A nanobody against LSm3, change by change

The starting design is a 124-residue nanobody (VHH) modelled against U6 snRNA-associated Sm-like protein LSm3. All structures and binding outcomes here come from computation, and none from experiment.

Target sequence: MADDADQQQTTNTVEEPLDLIRLSLDERIYVKMRNDRELRGRLHAYDQHLNMILGDVEETVTTIEIDEETYEEIYKSTKRNIPMLFVRGDGVVLVAPPLRVG

Starting design: QVQLQESGGGLVQPGGSLRLSCAASGFTISDYWMSWVRQAPEKGLEWVSTIKAKSGATYYKDSVKGRFTVSRDNAKNTLYLQMNSLKPEDAAQYYCARGLIFIVRDGGIGFELRGQGTQVTVSS

Predicted complex (target, then binder):
Amino acid sequence: MADDADQQQTTNTVEEPLDLIRLSLDERIYVKMRNDRELRGRLHAYDQHLNMILGDVEETVTTIEIDEETYEEIYKSTKRNIPMLFVRGDGVVLVAPPLRVG
Amino acid sequence: QVQLQESGGGLVQPGGSLRLSCAASGFTISDYWMSWVRQAPEKGLEWVSTIKAKSGATYYKDSVKGRFTVSRDNAKNTLYLQMNSLKPEDAAQYYCARGLIFIVRDGGIGFELRGQGTQVTVSS
């Protein structure tokens, strides 16, 4: 059976990246989105395009502002909680299972 | 200070068995999802097995399911991979990893921490 994936690093790339996401069903996961948007939530469902349904989501959005007096960059983060969120796969940069549980 | 150290690799005949060990220091392995990954010459990283934090639920790549068993000893802070019925295609450098990450754009896998690896060679 061919195990060649669509990847460049070697001839035997990640066989089935979606298998790794499937391990995270019903677990809290971290999702990095475009535009400095990060999500931590319970993975309820996903499809082959990484459209996902997340529950009990903590969303963090980071923006940069310029202090008018000092001209320094100020990083500000806004957090909000979202009971249920549909995530479009085309905006997903990476997905990670929980790094630490406890 | 945070480290993973693999051992137990070696040369074995087809059908043989090996047990790999991964000693962790600087963190408690039962608090993290821990994985075994492997890399054969001129090939990319291939996921092999994962044991989930706390619960200890285990998962395997289809081609090794039934032949490999991942486990951990929390008292020794050590992860194990028991490999039975070894085949030539199992020959690779085996790594123990923490922080497995799926990178969507490239379709690759990443990890926060891994050891230096241990070589498994299967030949007659």
């Amino acid at each position: 059976m061919a195990d060649d994936a669509d990847q460049q690093q070697t001839t035997n790339t990640v066989e089935e990246p979606l298998d790794l996401i499937r391990l995270s069903l019903d677990e809290r996961i971290y999702v990095k989105m475009r535009n400095d948007r990060e999500l931590r939530g319970r993975l309820h469902a996903y499809d082959q395009h990484l459209n996902m349904i997340l529950g009990d989501v903590e969303e963090t959005v980071t923006t940069i502002e310029i202090d008018e007096e000092t001209y320094e960059e100020i990083y500000k983060s806004t957090k909000r909680n979202i009971p249920m969120l549909f995530v479009r796969g085309d905006g997903v940069v990476l997905v990670a299972p929980p790094l630490r549980v406890g | 200070q945070v480290q993973l150290q693999e051992s137990g690799g070696g040369l074995v005949q087809p059908g043989g068995s090996l047990r790999l060990s991964c000693a962790a220091s600087g963190f408690t392995i039962s608090d993290y999802w821990m994985s075994w990954v492997r890399q054969a010459p001129e090939k990319g990283l291939e996921w092999v097995s994962t044991i989930k934090a706390k619960s200890g639920a285990t998962y395997y790549k289809d081609s090794v399911k039934g032949r490999f068993t991942v486990s951990r000893d929390n008292a020794k802070n050590t992860l194990y991979l028991q490999m039975n019925s070894l085949k030539p295609e199992d020959a690779a450098q085996y790594y123990c990893a923490r922080g497995l990450i799926f990178i969507v754009r490239d379709g690759g896998i990443g990890f926060e921490l891994r050891g230096q690896g241990t070589q498994v060679t299967v030949s007659s």

Residues are numbered sequentially along each chain, without an antibody numbering scheme. The binder's CDR3 loop lies along a target strand, where binder Phe102 and Val104 form backbone hydrogen bonds with target Val95 and Val93, respectively. Between them, binder Ile101 rests on target Leu94 and Ala96. Binder Trp47 and Leu100 cover Leu20 on a target helix.

In CDR1, Trp33 spans target Leu23, Ser24, Glu27 and Pro97, while binder Asp31 and Tyr32 meet the target's C-terminal tail. From CDR2, Lys52 forms a salt bridge with target Glu27.

Trial 1. What does Phe102→Tyr/Gly107→Asn/Gly108→Ser do to the starting design? Prediction: The modelled interaction gets stronger, and this becomes the best design so far. The binder shifts, with Tyr102 keeping its contact with target Pro17 and the backbone bond to Val95 but leaving Ile21. Where Gly107 only grazed target Pro17, Asn107 hydrogen-bonds to the backbone of target Val14. Position 108 has no lasting contact before or after. The trial cannot separate the three contributions.

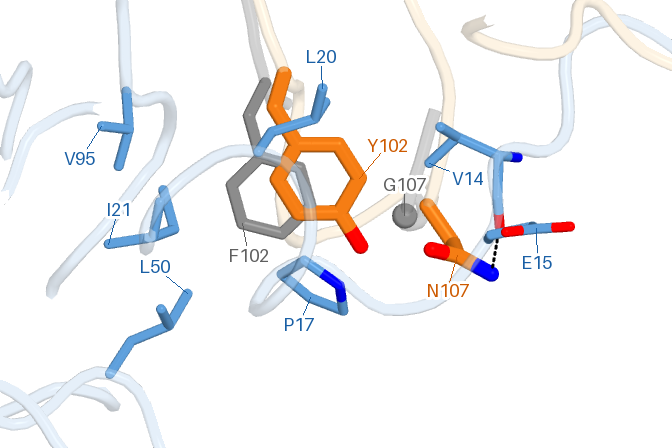
Phe102→Tyr/Gly107→Asn near target Val14, Pro17 and Val95, with old side chains gray, new ones orange and target residues blue. In every panel, a dashed line is a polar contact in that particular model; the text goes by what most predictions agree on, which may be fewer bonds.

Trial 2. How does that new design respond to Asp31→Glu/Trp33→Gly/Leu100→Val? Prediction: The combination is expected to hurt and is dropped. No reliable pose emerges, so the new contacts are unknown. Glycine removes the ring that covered target Leu23 and its surroundings, valine has less reach toward target Leu20, and glutamate lengthens the side chain that paired with target Arg100. Any of these could contribute.

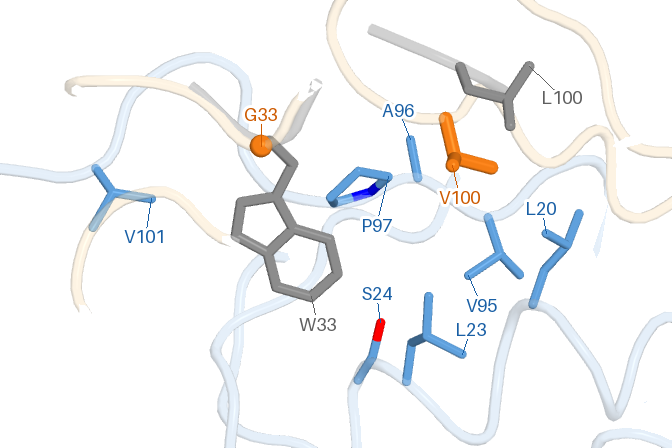
Trp33→Gly/Leu100→Val laid onto the earlier pose, near target Leu20, Leu23 and Pro97.

Trial 3. What comes of Asp31→Ser/Tyr32→Phe/Ser108→Phe? Prediction: This set is computed to be strongly unfavorable and is discarded. It removes the charge that paired with target Arg100, takes the hydroxyl off the ring beside target Leu99, and adds bulk where there was no stable contact. The binder cannot be placed with confidence, leaving the cause open.

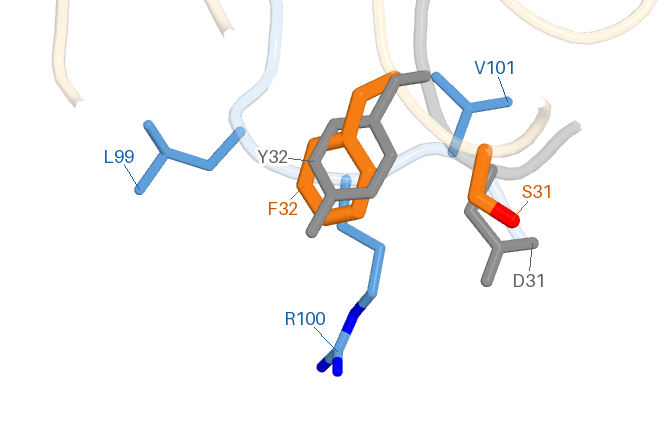
Asp31→Ser/Tyr32→Phe beside target Leu99, Arg100 and Val101.

Trial 4. What about Trp33→Gly/Val104→Trp? Prediction: The modelled interaction gets much weaker, and neither change is kept. Val104 sat against target Leu50, Val92 and Val93, where tryptophan may be too large, while glycine gives up the broad surface of Trp33. Without a dependable pose, both explanations remain inferences.

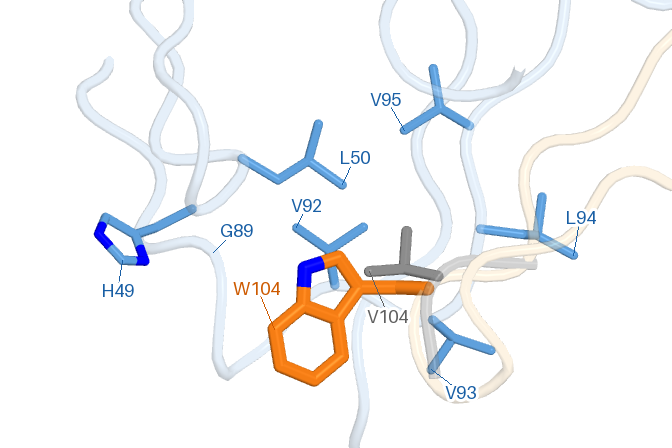
Val104→Trp among target Leu50, Val92 and Val93.

Trial 5. How does Tyr32→Trp/Tyr102→Arg fare? Prediction: The pair is computed to be unfavorable, so the best design so far stands. Tyr32 lay against target Leu99 and Arg100, and binder Tyr102 against target Pro17. A larger ring at the first site or a charge at the second may fit poorly, but the variant's placement is too uncertain to tell.

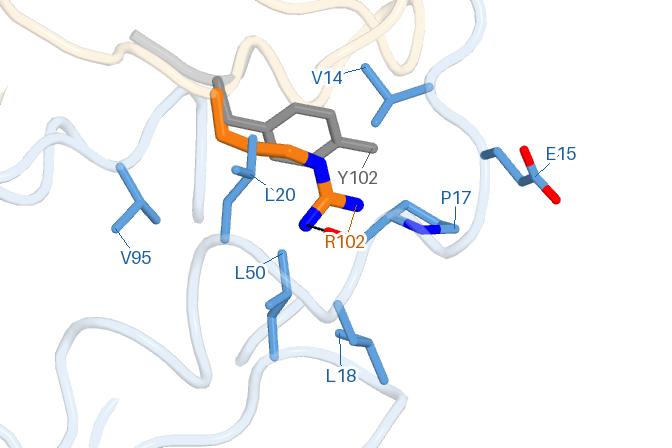
Tyr102→Arg near target Pro17, Leu18 and Val95.

Trial 6. What is the effect of Trp33→Gly/Thr50→Val? Prediction: These changes are expected to hurt and are left behind. Binder position 50 touches target Leu23 with either side chain, but Gly33 holds none of the tryptophan's contacts with target Leu23, Ser24, Glu27 and Pro97. Binder Asp31 also loses its backbone bond to target Val101. The missing ring is a plausible cause, though it is not tested alone.

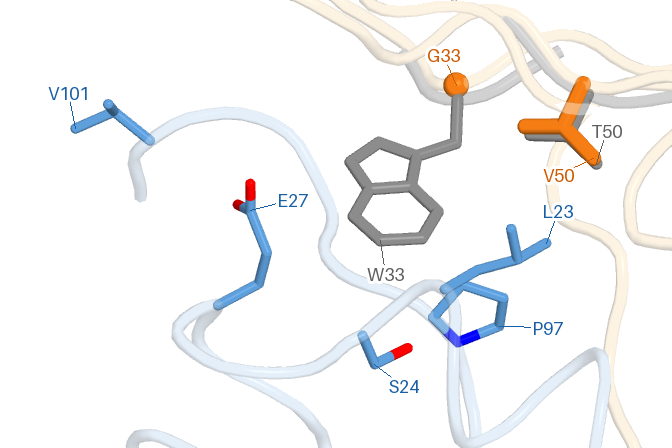
Trp33→Gly/Thr50→Val facing target Leu23, Ser24, Glu27 and Pro97.

Trial 7. What happens with Ser30→Arg? Prediction: The change is computed to be favorable and joins the best design so far. Neither serine nor arginine makes a lasting contact with the target from this CDR1 position, so the contacts do not explain the gain.

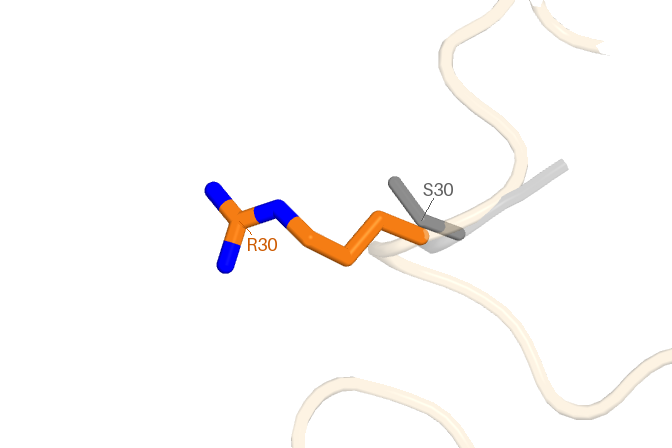
Ser30→Arg, with no target residue close enough to draw.

Trial 8. Where does Asn107→Ser lead? Prediction: The modelled interaction gets weaker, and asparagine stays. In the best design so far, Asn107 only brushes target Pro17, and serine has no steady contact at all. Binder Tyr102 also loses touch with target Leu18, which suggests that position 107 influences how the rest of CDR3 sits.

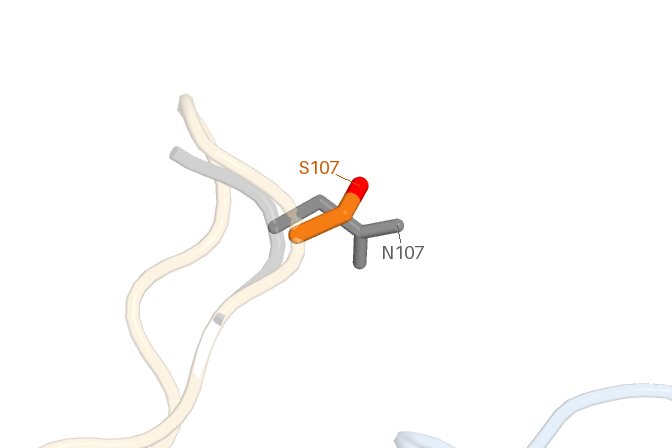
Asn107→Ser, with the old binder laid onto the new pose and no target residue near enough to draw.

Trial 9. How does Trp33→Leu compare with the best design so far? Prediction: It is expected to hurt and is not adopted. Tryptophan reached target Leu23, Ser24, Glu27, Pro97 and Pro98, whereas leucine reaches only Leu23. The binder shifts, gaining a hydrogen bond from Lys52 to the backbone of target Leu25 and bringing its Asn107 and Ile109 against target Pro17 and Leu20, respectively. Meanwhile binder Tyr32 leaves target Arg100, and binder Val104 leaves target Leu50. Hydrophobicity alone seems insufficient: bridging the target's helix and tail probably takes a broad ring.

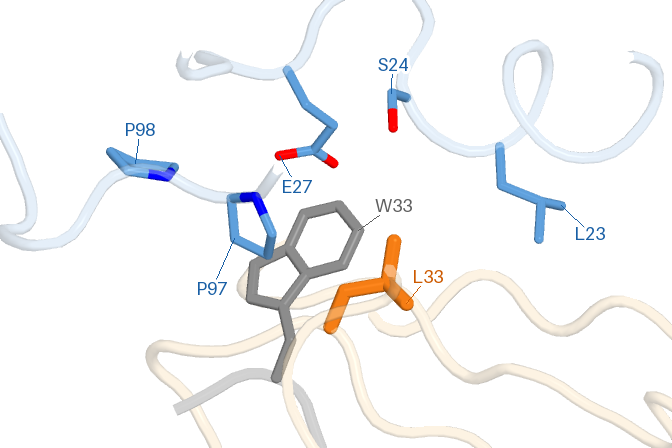
Trp33→Leu beside target Leu23, Glu27, Pro97 and Pro98.

Trial 10. What does Tyr102→Asp do? Prediction: It is computed to be highly unfavorable, and tyrosine remains. In the best design so far, Tyr102 nestles among target Pro17, Leu18, Ile21 and Leu50. The variant has no trustworthy pose, but a short, charged side chain would probably cover this nonpolar patch poorly and be costly to bury.

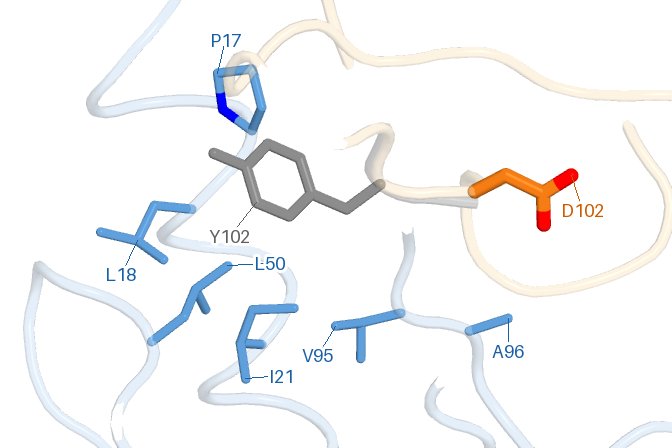
Tyr102→Asp laid onto the earlier pose, among target Pro17, Leu18, Ile21 and Leu50.

Trial 11. What follows from Asn107→Ala? Prediction: The modelled interaction gets weaker, so the change is dropped. A glancing contact with target Pro17 gives way to an equally faint one with target Glu15, which explains little. Since serine also falls short, the length or amide group of asparagine may matter.

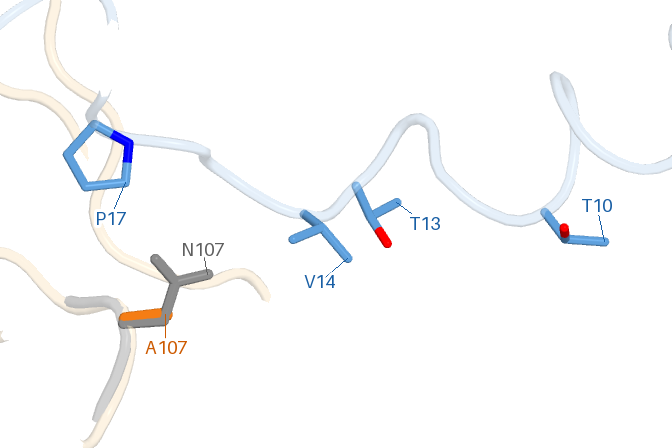
Asn107→Ala near target Thr13, Val14 and Pro17.

Trial 12. How does the design take Trp33→Ser/Leu100→Tyr? Prediction: The pair is expected to hurt badly and is set aside. Serine is far smaller than the ring that spanned the target's helix and tail, and tyrosine may crowd the spot where binder Leu100 met target Leu20. No reliable pose is available to distinguish these possibilities.

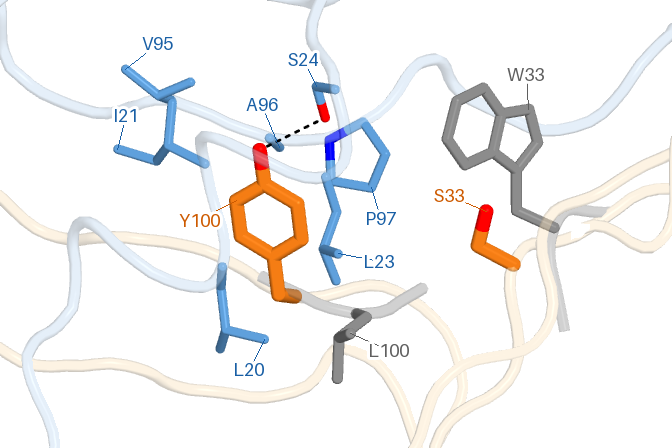
Trp33→Ser/Leu100→Tyr near target Leu20, Leu23 and Pro97.

Trial 13. What results from Trp33→Gly/Tyr102→Phe? Prediction: Together they are computed to be unfavorable, and neither carries forward. The binder moves, and Gly33 retains none of the tryptophan's contacts. Phe102 keeps target Pro17, Ile21 and the backbone bond to Val95, but loses Leu18 and Leu50. Although binder Lys52 gains a contact with target Leu23, both changed sites cover less of the target, and either could be responsible.

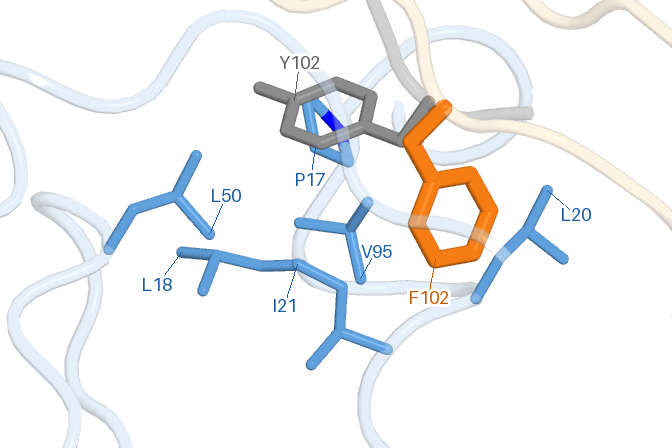
Tyr102→Phe beside target Pro17, Leu18, Ile21 and Leu50.

Trial 14. What does Tyr102→Arg do on its own? Prediction: With arginine the modelled interaction gets weaker, so tyrosine is retained. Arg102 preserves the backbone bond to target Val95, still lies against target Pro17 and adds a hydrogen bond to that proline's backbone. However, it gives up target Leu18, Ile21 and Leu50, and binder Ile109 comes away from target Pro17. The added bond apparently does not repay the lost nonpolar packing.

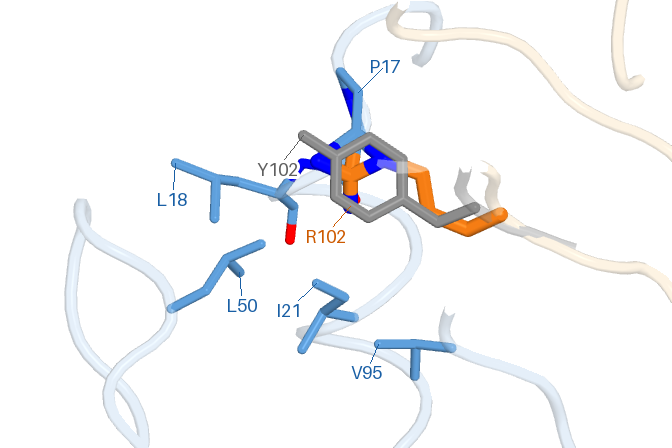
Tyr102→Arg among target Pro17, Ile21, Leu50 and Val95.

Trial 15. How does Asp31→Ser/Val104→Pro turn out? Prediction: The pair is expected to help, and both enter the best design so far. Asp31 by now only grazed target Arg100, whereas Ser31 makes a backbone hydrogen bond with target Val101. Proline has no backbone NH, and the bond from position 104 to target Val93 disappears, but the packing against target Leu50, Val92 and Val93 survives. Binder Asn107 also settles onto target Pro17. Proline may stiffen CDR3 in a suitable shape, though this trial cannot apportion the gain.

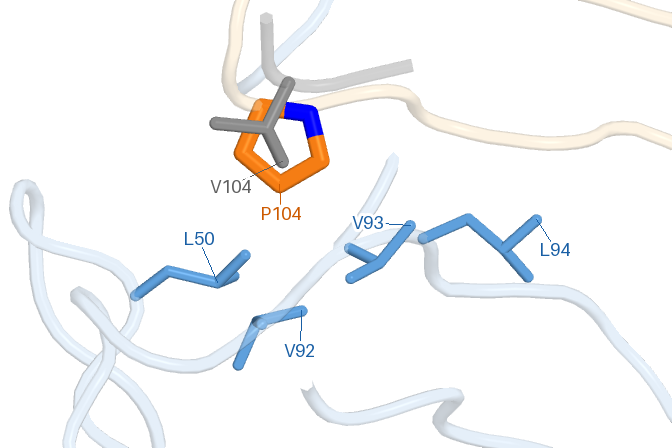
Val104→Pro near target Leu50, Val92 and Val93, with the old binder laid onto the new pose.

Trial 16. What happens with Tyr102→Phe alone? Prediction: Removing the hydroxyl is computed to be unfavorable, and tyrosine stays. Phenylalanine keeps target Pro17, Ile21, Leu50 and the backbone bond to Val95, but misses Leu18. Binder Pro104 also loses contact with target Val93. The hydroxyl may extend the ring's reach or help seat the loop.

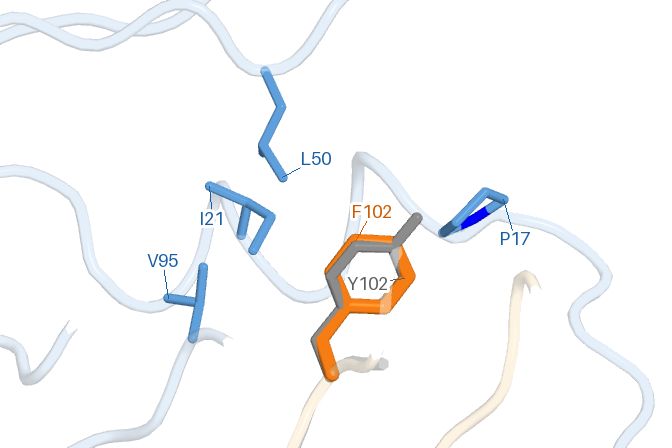
Tyr102→Phe near target Pro17, Ile21 and Leu50, with the old binder laid onto the new pose.

Trial 17. What comes of Ser31→Asp? Prediction: The modelled interaction is about unchanged, and the best design so far keeps serine. Aspartate trades the backbone bond to target Val101 for packing and a salt bridge with target Arg100, seemingly an even exchange. This points to Pro104 as the likelier source of the gain in trial 15.

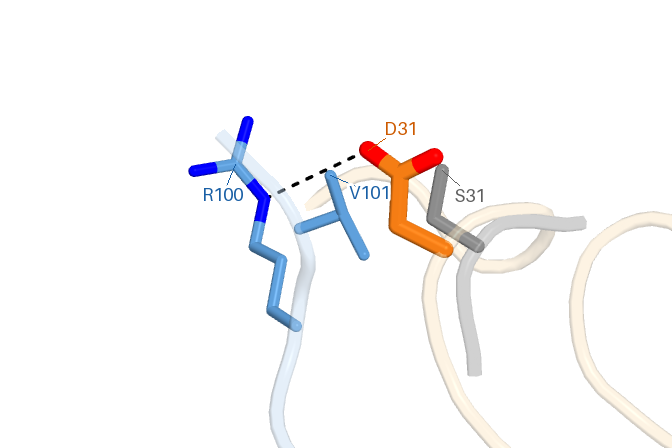
Ser31→Asp beside target Arg100 and Val101.

Trial 18. How does Tyr32→Trp/Tyr59→Trp/Asn107→Leu fare? Prediction: The modelled interaction gets far weaker, and all three are discarded. Larger rings replace the tyrosines that met target Leu99 and Arg100 in the tail and Leu23 on the helix. Leucine's side chain also cannot reproduce the hydrogen bond that Asn107 now makes to the backbone of target Leu18. The new pose is uncertain, and no single change can be blamed.

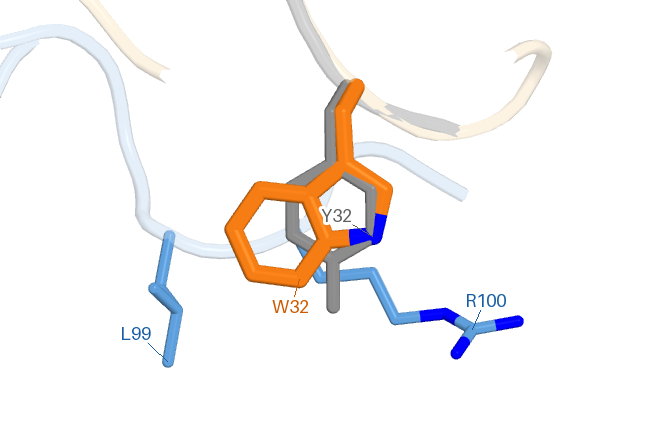
Tyr32→Trp laid onto the earlier pose, beside target Leu99 and Arg100.

Trial 19. What is the effect of Phe111→Val? Prediction: It is computed to be favorable and is kept. Neither side chain touches the target steadily. Elsewhere, binder Trp33 gains contact with target Ser24, while binder Lys52 loses its packing against target Glu27 but keeps the salt bridge. The effect may be indirect, and these contacts do not clearly explain it.

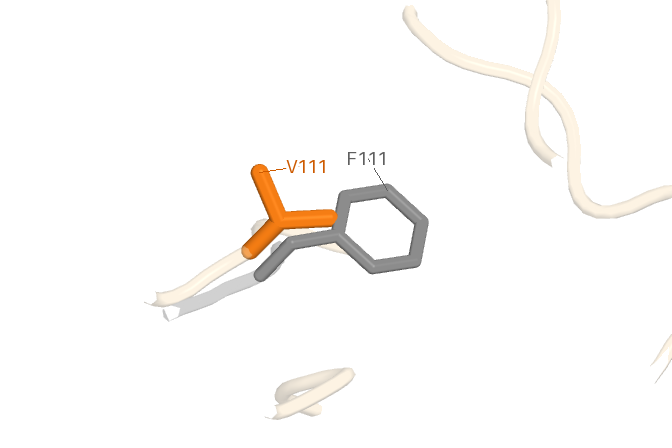
Phe111→Val, with no target residue close enough to draw.

The best design overall is that of trial 19, carrying Ser30→Arg/Asp31→Ser/Phe102→Tyr/Val104→Pro/Gly107→Asn/Gly108→Ser/Phe111→Val. Its modelled interaction is far stronger than the starting design's, and its interface is predicted with confidence.

Final design: QVQLQESGGGLVQPGGSLRLSCAASGFTIRSYWMSWVRQAPEKGLEWVSTIKAKSGATYYKDSVKGRFTVSRDNAKNTLYLQMNSLKPEDAAQYYCARGLIYIPRDNSIGVELRGQGTQVTVSS

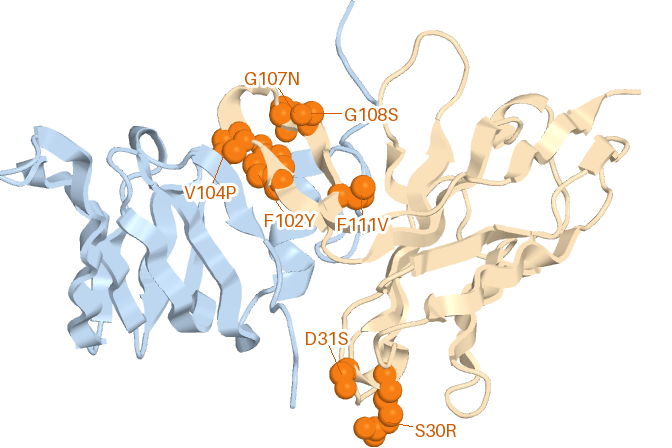
The whole final complex, with the target pale blue, the binder pale orange and side chains that differ from the start as orange spheres.

What does LSm3 want from a binder? The predictions favor two aromatic anchors. Tryptophan at binder position 33 bridges the target's helix around Leu23 and its tail at Pro97 and Pro98. Every variant lacking it does worse, although only leucine is tested alone. Tyrosine at binder position 102 covers target Pro17, Leu18, Ile21 and Leu50 while its backbone pairs with target Val95. Phenylalanine and arginine do worse there, and aspartate much worse.

Around these anchors, the predictions favor compact, nonpolar proline at binder position 104, against target Leu50, Val92 and Val93. At binder position 107 they prefer asparagine, which in the final design bonds to the backbone of target Leu18, over serine or alanine. Binder position 31 accepts serine or aspartate. Binder Arg30 and Val111 are expected to help without steady target contacts, so positions outside the interface also deserve attention.

The predictions argue against shrinking Trp33 or putting a charge at position 102. They also suggest caution with larger rings at binder positions 32, 59, 100, 104 and 108, though these appear only alongside other changes and their individual effects remain unknown.